Design review: a two-helix minibinder against an acyl-CoA dehydrogenase family protein

The target is an acyl-CoA dehydrogenase family protein from an unclassified Crossiella, and the sequence used here may be only one domain of it. Enzymes of this family are best known for using a flavin cofactor to oxidize acyl-CoA thioesters.

Target sequence: MAEELRQCAVVGACAFGEGLLAGALGLTVAHVGQRRQFGRVLAEFQAVAMQVADVRITARTVELVTRAACWKLGEGLAAREDVAVAGYWVGEGLPGALETCHHLHGGLGLDVSYPLHRFSALGRDLVRFLGALRAY

The site is a mostly helical surface. Its greasy floor includes L5, A9, F16, F119, L122, F129 and L133. Charged residues R118, D125 and R128 interrupt it, and Y136 sits in a loop at one end.

The binder is a 64-residue minibinder.

Starting binder sequence: SELEEIIELAEKMIEEAEELIEEVKENGDDGDEEAEVIEEIARGLIIFMSDVVEALEELKEEED

Predicted structure:
């Protein structure tokens, strides 16, 4: 009973971490595709393209490990290891990926009317929530 | 105590998701696809975390 609840809570949290990162990445891609500096959009600079790619890799990894765990729980299969892997990847990957998204926004990321800071706050609390669940 | 920490984090995330929904509604245009996705994620989080809080509170009472 308690173990099943913990597994569902971890996987559900990982699913929302996936959604948060996808949302933040979407905002980031839109921003770097529109913001211009030095006569070019930000997305045209190699360093920006590489940072976006790093976030995409993290987002894909989180997606894959989360969905594998979801599938096993939904099938009634033993999912303990898959749940642990998903919790690990989200907990370790989400903070850095969100920080990169924030960095790529520059000053816009500091604007309280822009939603990015809400994603960062949710991401921080989600990682704490995952940590507490995994330690339980 | 450990369950209390988990519940408090879930409740904090519910509040943060509610604030995100309000911000998206104030600053977004109707039909903005990114705003709609963000709002949907936040609403899903609220529902999920509310269910988690209820389940954890029940578990906490059983362990007491």
């Amino acid at each position: 009973m308690a173990e099943e609840l913990r597994q569902c809570a971890v996987v559900g949290a990982c699913a929302f971490g996936e959604g948060l990162l996808a949302g933040a990445l979407g905002l980031t891609v839109a921003h770097v595709g529109q913001r211009r500096q030095f006569g070019r959009v930000l997305a045209e600079f190699q360093a920006v393209a590489m940072q976006v790619a790093d976030v995409r890799i993290t987002a894909r990894t989180v997606e894959l490990v989360t969905r594998a765990a979801c599938w096993k729980l939904g099938e009634g299969l033993a999912a303990r290891e898959d749940v642990a892997v998903a919790g690990y990847w989200v907990g370790e990957g989400l903070p850095g990926a969100l920080e990169t998204c924030h960095h790529l926004h520059g000053g816009l990321g500091l604007d309280v009317s822009y939603p990015l800071h809400r994603f960062s706050a949710l991401g921080r609390d989600l990682v704490r929530f995952l940590g507490a669940l995994r330690a339980y | 105590s450990e369950l209390e920490e988990i519940i408090e984090l879930a409740e904090k995330m519910i509040e943060e998701a509610e604030e995100l929904i309000e911000e998206v509604k104030e600053n977004g245009d109707d039909g903005d696809e990114e705003a709609e996705v963000i709002e949907e994620i936040a609403r899903g989080l609220i529902i999920f975390m509310s269910d988690v809080v209820e389940a954890l509170e029940e578990l906490k009472e059983e362990e007491d």

Two binder helices cover the site. Helix 1 begins near the target's Y136 and runs past F129, D125 and R118 toward P115. Helix 2 starts by F119 and runs past F16 and A9 to L5 and A2. Greasy binder side chains fill the middle, while K12, E19 and E23 form salt bridges with target charges. E16 is less comfortable, a negative side chain close to the target's D125.

Everything below is computed, not measured: both the structures and the effects come from a model's prediction of the complex and its rating of the interface. Each variant is compared with the incumbent, the best design so far.

1. The first variant carries I6L, near the start of helix 1. In the incumbent, I6 sits against the target's F129, A132, L133 and Y136. Predicted binding is reduced, and the incumbent stays. L6 still covers F129, A132 and L133 but no longer reaches Y136. Leucine is as greasy as isoleucine and about the same size, so side-chain shape probably matters here.

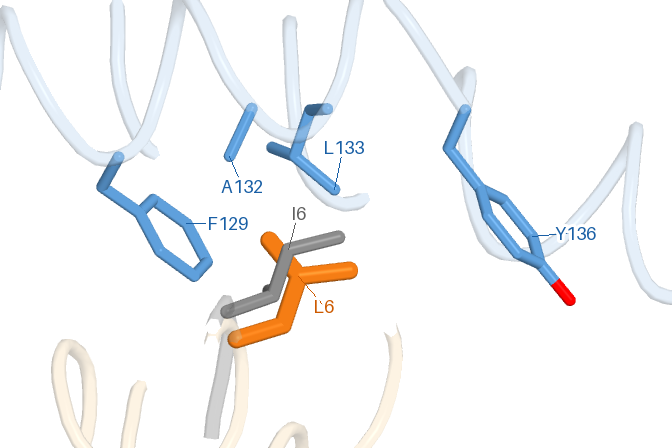
I6L in close-up, old side chain gray and new one orange, with the target's F129, A132, L133 and Y136 in blue. The close-ups each come from a single predicted structure, whose polar contacts are dashed; a bond that most other predictions lack is treated as absent in the text.

2. The next edit is L45V, in the first half of helix 2, where L45 lies between the target's F16 and L122. This variant is predicted to bind much more weakly, so L45 is kept. V45 still meets F16 but loses L122. Valine is the smaller side chain, and it likely leaves part of this greasy pocket unfilled.

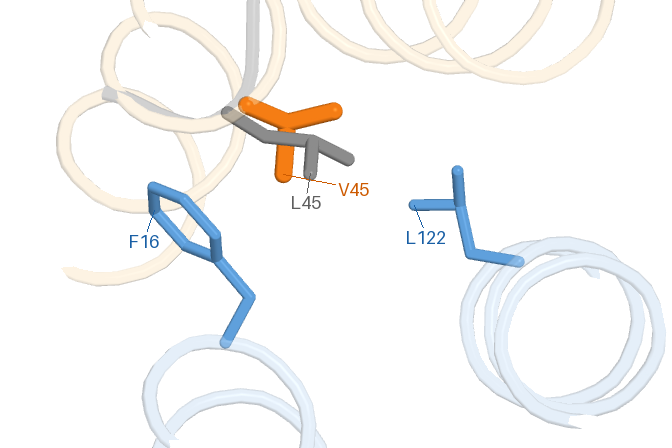
L45V beside the target's F16 and L122.

3. I6V/L9F changes two neighbors on helix 1. I6 covers F129, A132, L133 and Y136, and L9 rests on R128 and F129. Together the edits are expected to hurt badly, and neither is carried forward. The model does not settle on a position for either new side chain, so the contacts cannot explain the loss or divide it between the two.

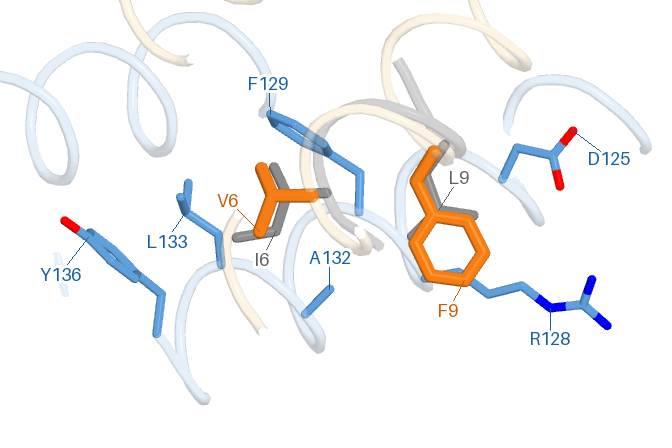
I6V and L9F near the target's D125, R128, F129, A132, L133 and Y136.

4. E2Q removes a negative charge at the start of helix 1, where E2 lies against the target's Y136. Predicted binding is essentially unchanged, and the incumbent keeps E2. Q2 holds the same contact with Y136. Glutamine is nearly the same size as glutamate, which suggests that the charge itself adds little here.

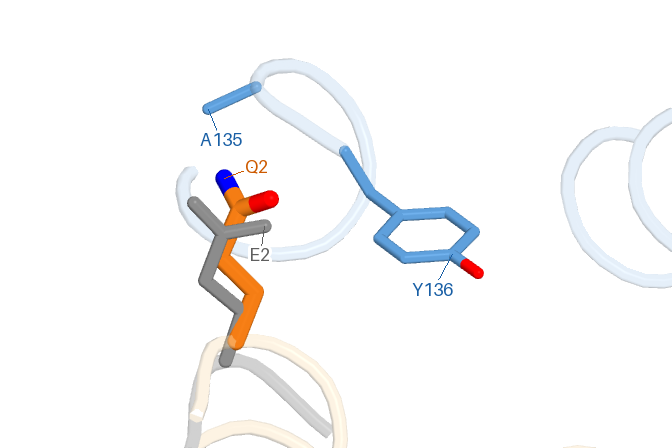
E2Q with the target's A135 and Y136.

5. E2R puts a positive charge at the same position, again starting from E2 against Y136. The modelled interaction gets weaker, and E2 remains. R2 still touches Y136, so the contact list does not account for the drop. As the neutral Q2 costs nothing, the trouble more likely comes from arginine's added bulk or positive charge than from losing the negative one.

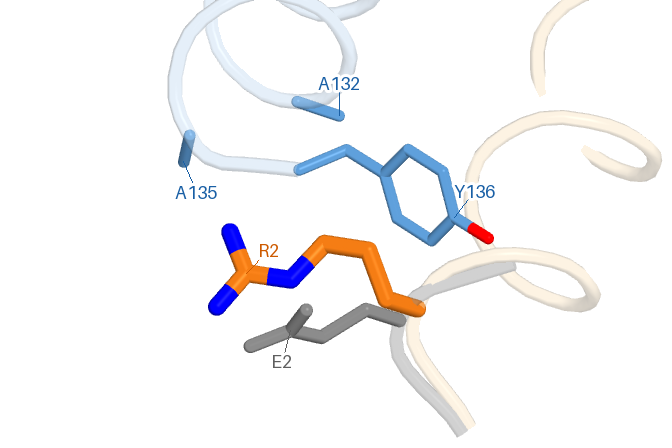
E2R with the target's A132, A135 and Y136.

6. E2G strips the side chain from this position altogether, taking away what E2 lays against Y136. This variant is expected to bind less tightly, and the edit is dropped. G2 only grazes Y136. With no side chain, glycine has little to offer the tyrosine, and it also tends to loosen a helix.

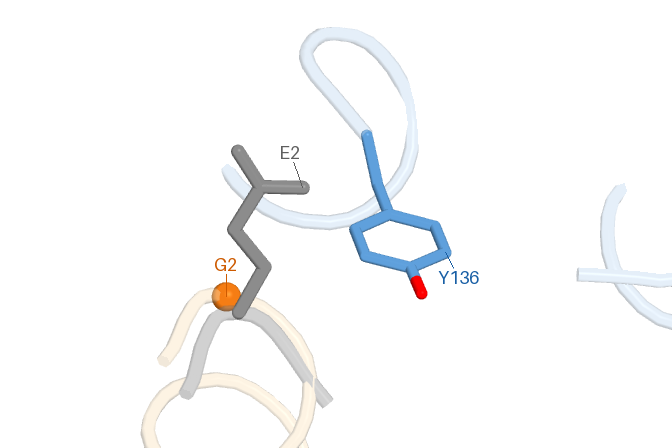
E2G beside the target's Y136.

7. M49I/L56F alters two greasy positions on helix 2. M49 sits on the target's F129 and L56 on L5. Predicted binding falls sharply, and both original residues stay. Yet I49 keeps F129, F56 keeps L5 and adds L133 and Y136, and the binder's V52 picks up A9. More contacts accompany a worse result, so the contacts do not explain it, and the pair leaves open which edit is to blame.

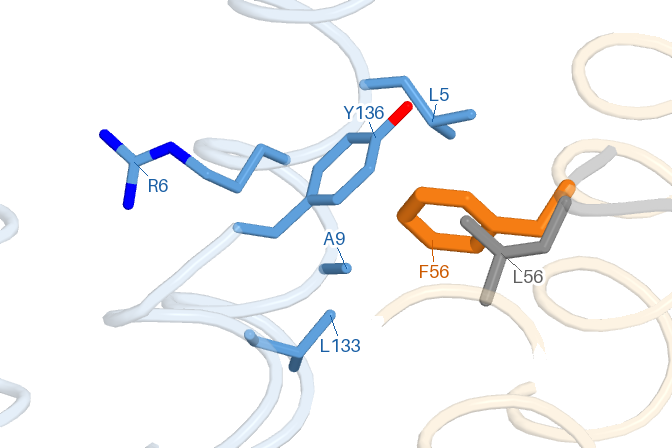
L56F with the target's L5, R6, A9, L133 and Y136.

8. E34Q sits at the start of helix 2, where E34 only brushes the target's G26, L27 and A30. The predictions show no real change, and E34 is retained. Q34 settles more firmly against L27, but that gain does not register. At this edge of the interface, a charged and a neutral side chain of similar size appear interchangeable.

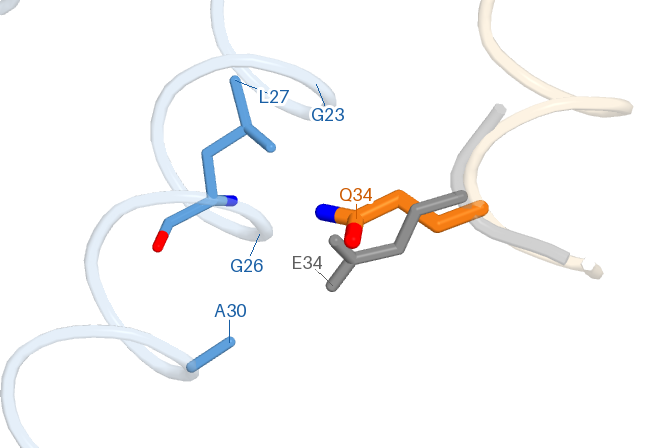
E34Q near the target's G23, G26, L27 and A30.

9. E63W places a large aromatic side chain near the end of helix 2, where E63 makes only slight contact with Y136. The modelled interaction becomes far weaker, and E63 stays. W63 loses Y136 and just skims the target's M1. Elsewhere, the binder's L3 also lets go of Y136, while E23 gains R118. Tryptophan is probably too bulky to settle here without disturbing its surroundings.

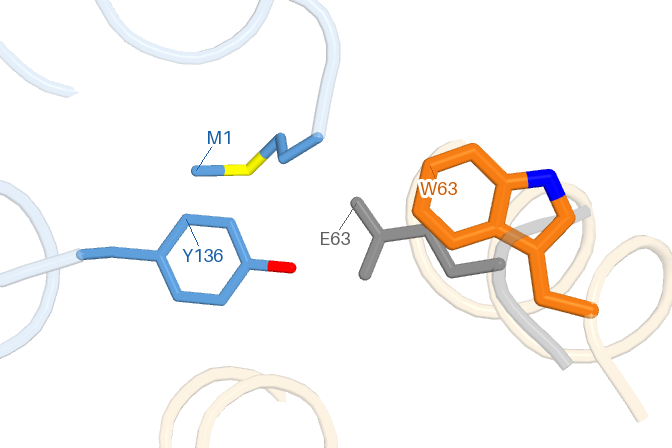
E63W with the target's M1 and Y136.

10. E16S works on the middle of helix 1. E16 lies on the target's A121 and L122, with its negative charge close to that of D125. Predicted binding is improved, and E16S is carried forward in a new incumbent. S16 forms a hydrogen bond with D125. This comes even though K12 loses its salt bridge to D125 and M13 its hold on F129. Relief from the repulsion between two negative charges is the likely reason.

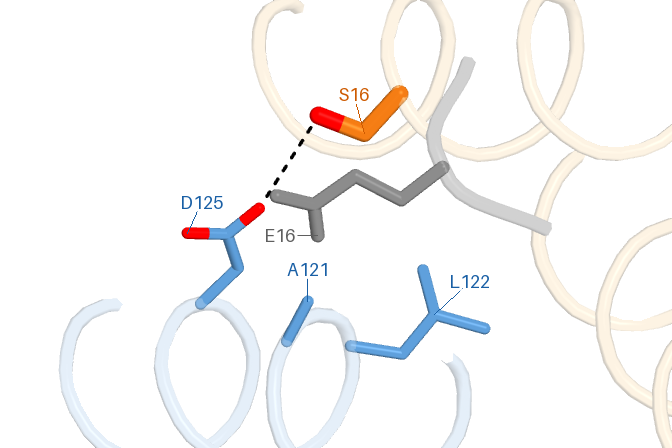
E16S with the target's A121, L122 and D125.

11. I6L returns, now on the incumbent containing S16. I6 again covers F129, A132, L133 and Y136. The edit is once more expected to hurt, and I6 stays. This time L6 keeps all four contacts, so losing Y136 cannot be the general explanation. The binder's F48 loses A13 and E63 loses a hydrogen bond to Y136, but side-chain shape at position 6 remains the simplest guess.

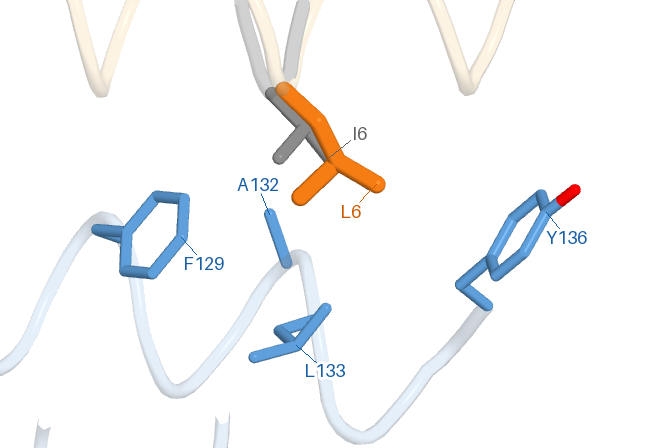
I6L on the later incumbent, with the target's F129, A132, L133 and Y136.

12. M13I/E23A makes two edits on helix 1. M13 rests on the target's D125 and L126, while E23 by now only skims R118. This variant is predicted to bind more tightly, and both edits enter the new incumbent. I13 adds F129 to its contacts, and A23 lies on P115 and R118. K12 also regains contact with D125, and S16 and A17 reach L122. Greasier contact may help, but the pair does not show how the gain divides.

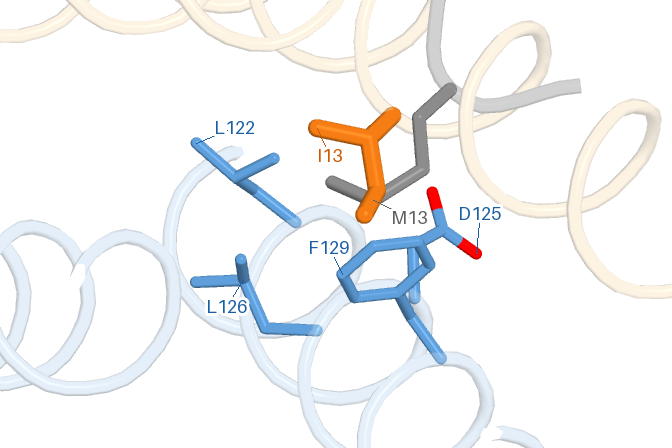
M13I with the target's L122, D125, L126 and F129.

13. L20H/I38V changes one residue on each helix. L20 covers the target's R118 and F119, and I38 covers G23 and F119. Predicted binding drops steeply, so neither edit is kept. H20 hydrogen-bonds to R118 and touches L122, while V38 trades G23 for R118. Around them, K12 loses D125, and S16 and A17 lose L122. A polar ring replacing greasy leucine may be part of the cost, though the two edits are not separated.

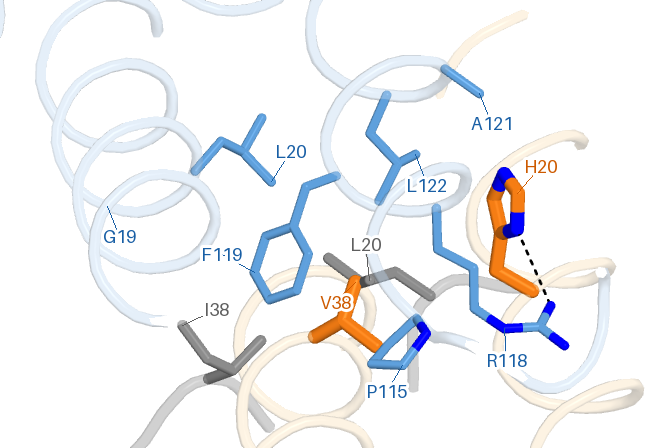
L20H and I38V with the target's G19, L20, P115, R118, F119, A121 and L122.

14. I41T/V52I lies on helix 2. I41 touches the target's F16 and G19, and V52 touches A9. Together the edits leave predicted binding about where it was, and the incumbent is not replaced. T41 keeps F16 but gives up G19, and I52 holds A9. The small loss of greasy surface at 41 seems either tolerable or offset by the larger side chain at 52.

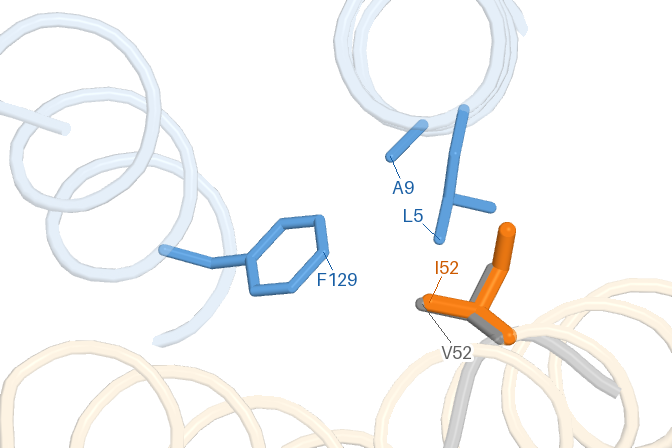
V52I with the target's L5, A9 and F129.

15. L56K brings a positive charge to the second half of helix 2, where L56 rests on the target's L5. The variant is expected to bind far more weakly, and L56 is kept. K56 has no lasting contact with the target. The binder's L59 moves onto L5, but L3 loses Y136, A10 loses F129 and V52 loses A9. A charged side chain is a poor match for greasy L5, which probably underlies the loss.

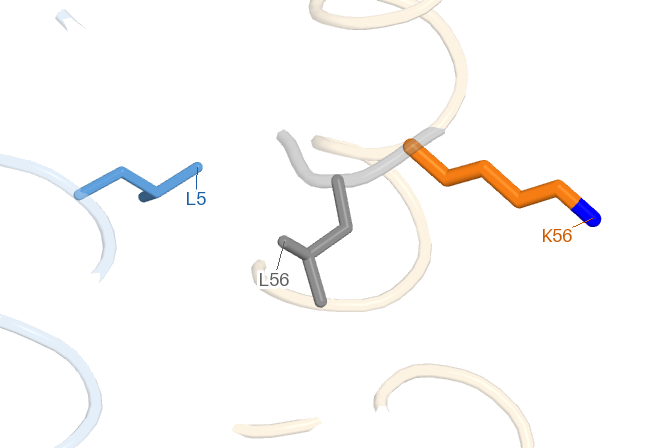
L56K beside the target's L5.

16. V52I is now tried alone, at the helix 2 position where V52 meets A9. Predicted binding is again unchanged, and V52 stays. I52 keeps the A9 contact. Valine and isoleucine are both greasy and differ little in size, so this spot seems to accept either. The result also suggests that I41T brought no large penalty in the earlier pair.

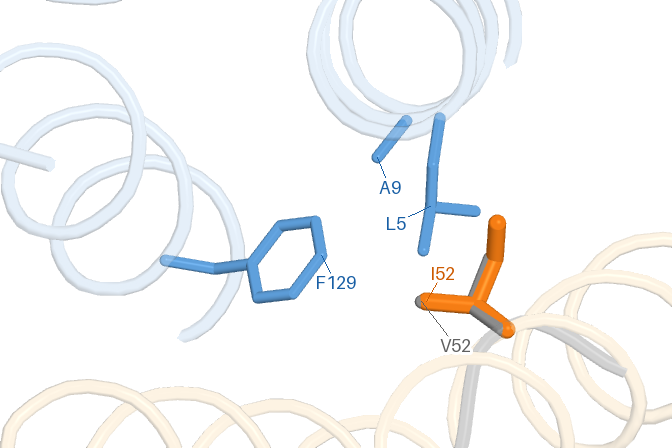
V52I alone, with the target's L5, A9 and F129.

17. I6T/V24A shortens two side chains on helix 1. I6 covers F129, A132, L133 and Y136, while V24 lightly meets the target's P115 and F119. The modelled interaction weakens greatly, and both edits are rejected. The positions of T6 and A24 are too uncertain to read contacts from. Threonine is more polar than isoleucine and suits a greasy patch less well, but V24A could share the blame.

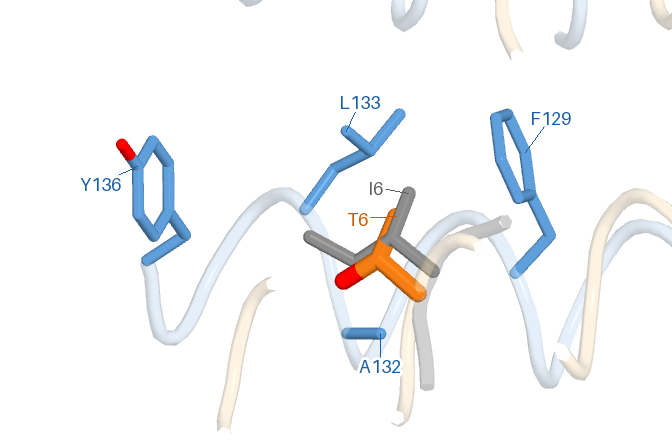
I6T near the target's F129, A132, L133 and Y136.

18. L9I is a close swap on helix 1, where L9 lies against the target's R128 and F129. It is predicted to weaken binding, and L9 remains. I9 keeps both contacts, though the neighboring K12 loses D125. Size and greasiness barely change, so leucine's shape probably fits better here.

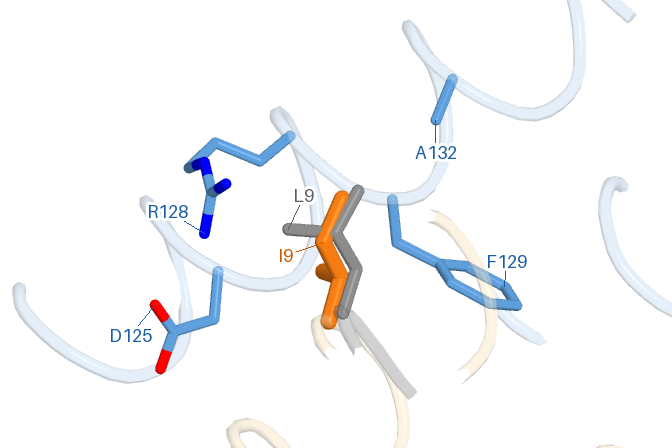
L9I with the target's D125, R128, F129 and A132.

19. I47D puts a negative charge on helix 2 at a position where I47 has no steady contact with the target. Predicted binding does not shift appreciably, and I47 stays. D47 does not touch the target either. A side chain facing away from the partner has little direct say in the interface, which fits the result.

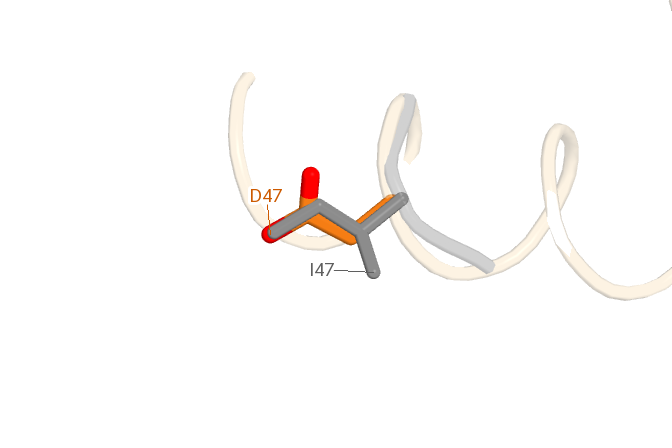
I47D, with no target residue close enough to be drawn.

The best design overall is therefore the incumbent from the twelfth variant, which carries E16S, M13I and E23A. It is predicted to bind far more tightly than the starting design.

Final binder sequence: SELEEIIELAEKIIESAEELIEAVKENGDDGDEEAEVIEEIARGLIIFMSDVVEALEELKEEED

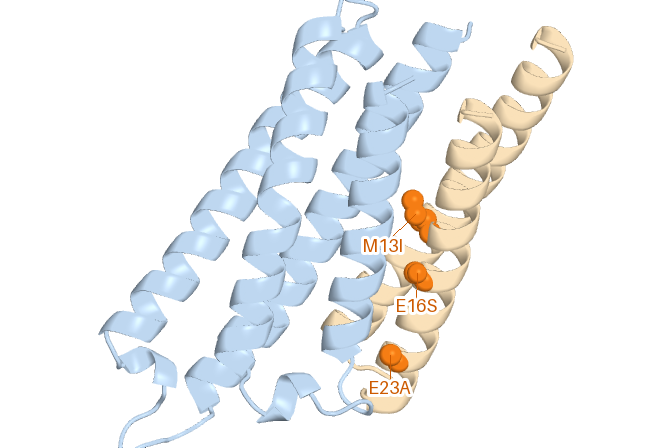
The whole final complex, target pale blue and binder pale orange, with the side chains that differ from the start shown as orange spheres.

What this target wants from a binder, as far as the predictions go, is a well-shaped greasy core with charges placed carefully around it. On helix 1, they favor isoleucine at 6, over F129, A132, L133 and Y136, and leucine at 9, against R128 and F129. Even close greasy swaps there are expected to cost binding. On helix 2, leucine is favored at 45, between F16 and L122, and at 56, on L5. Shortening the first or charging the second is predicted to be very costly.

Near D125, the predictions favor a small polar residue at 16 over a negative one. Isoleucine at 13 and alanine at 23 are supported only as a pair. Leucine at 20 and isoleucine at 38 are also best kept, though their replacements were tested only together.

Facing Y136, position 2 accepts glutamate or glutamine but not arginine or glycine, and tryptophan at 63 is best avoided. Positions 34, 47 and 52 look tolerant of the swaps tried, and 41 probably is too. They offer room to adjust other properties, with little binding expected to be gained or lost.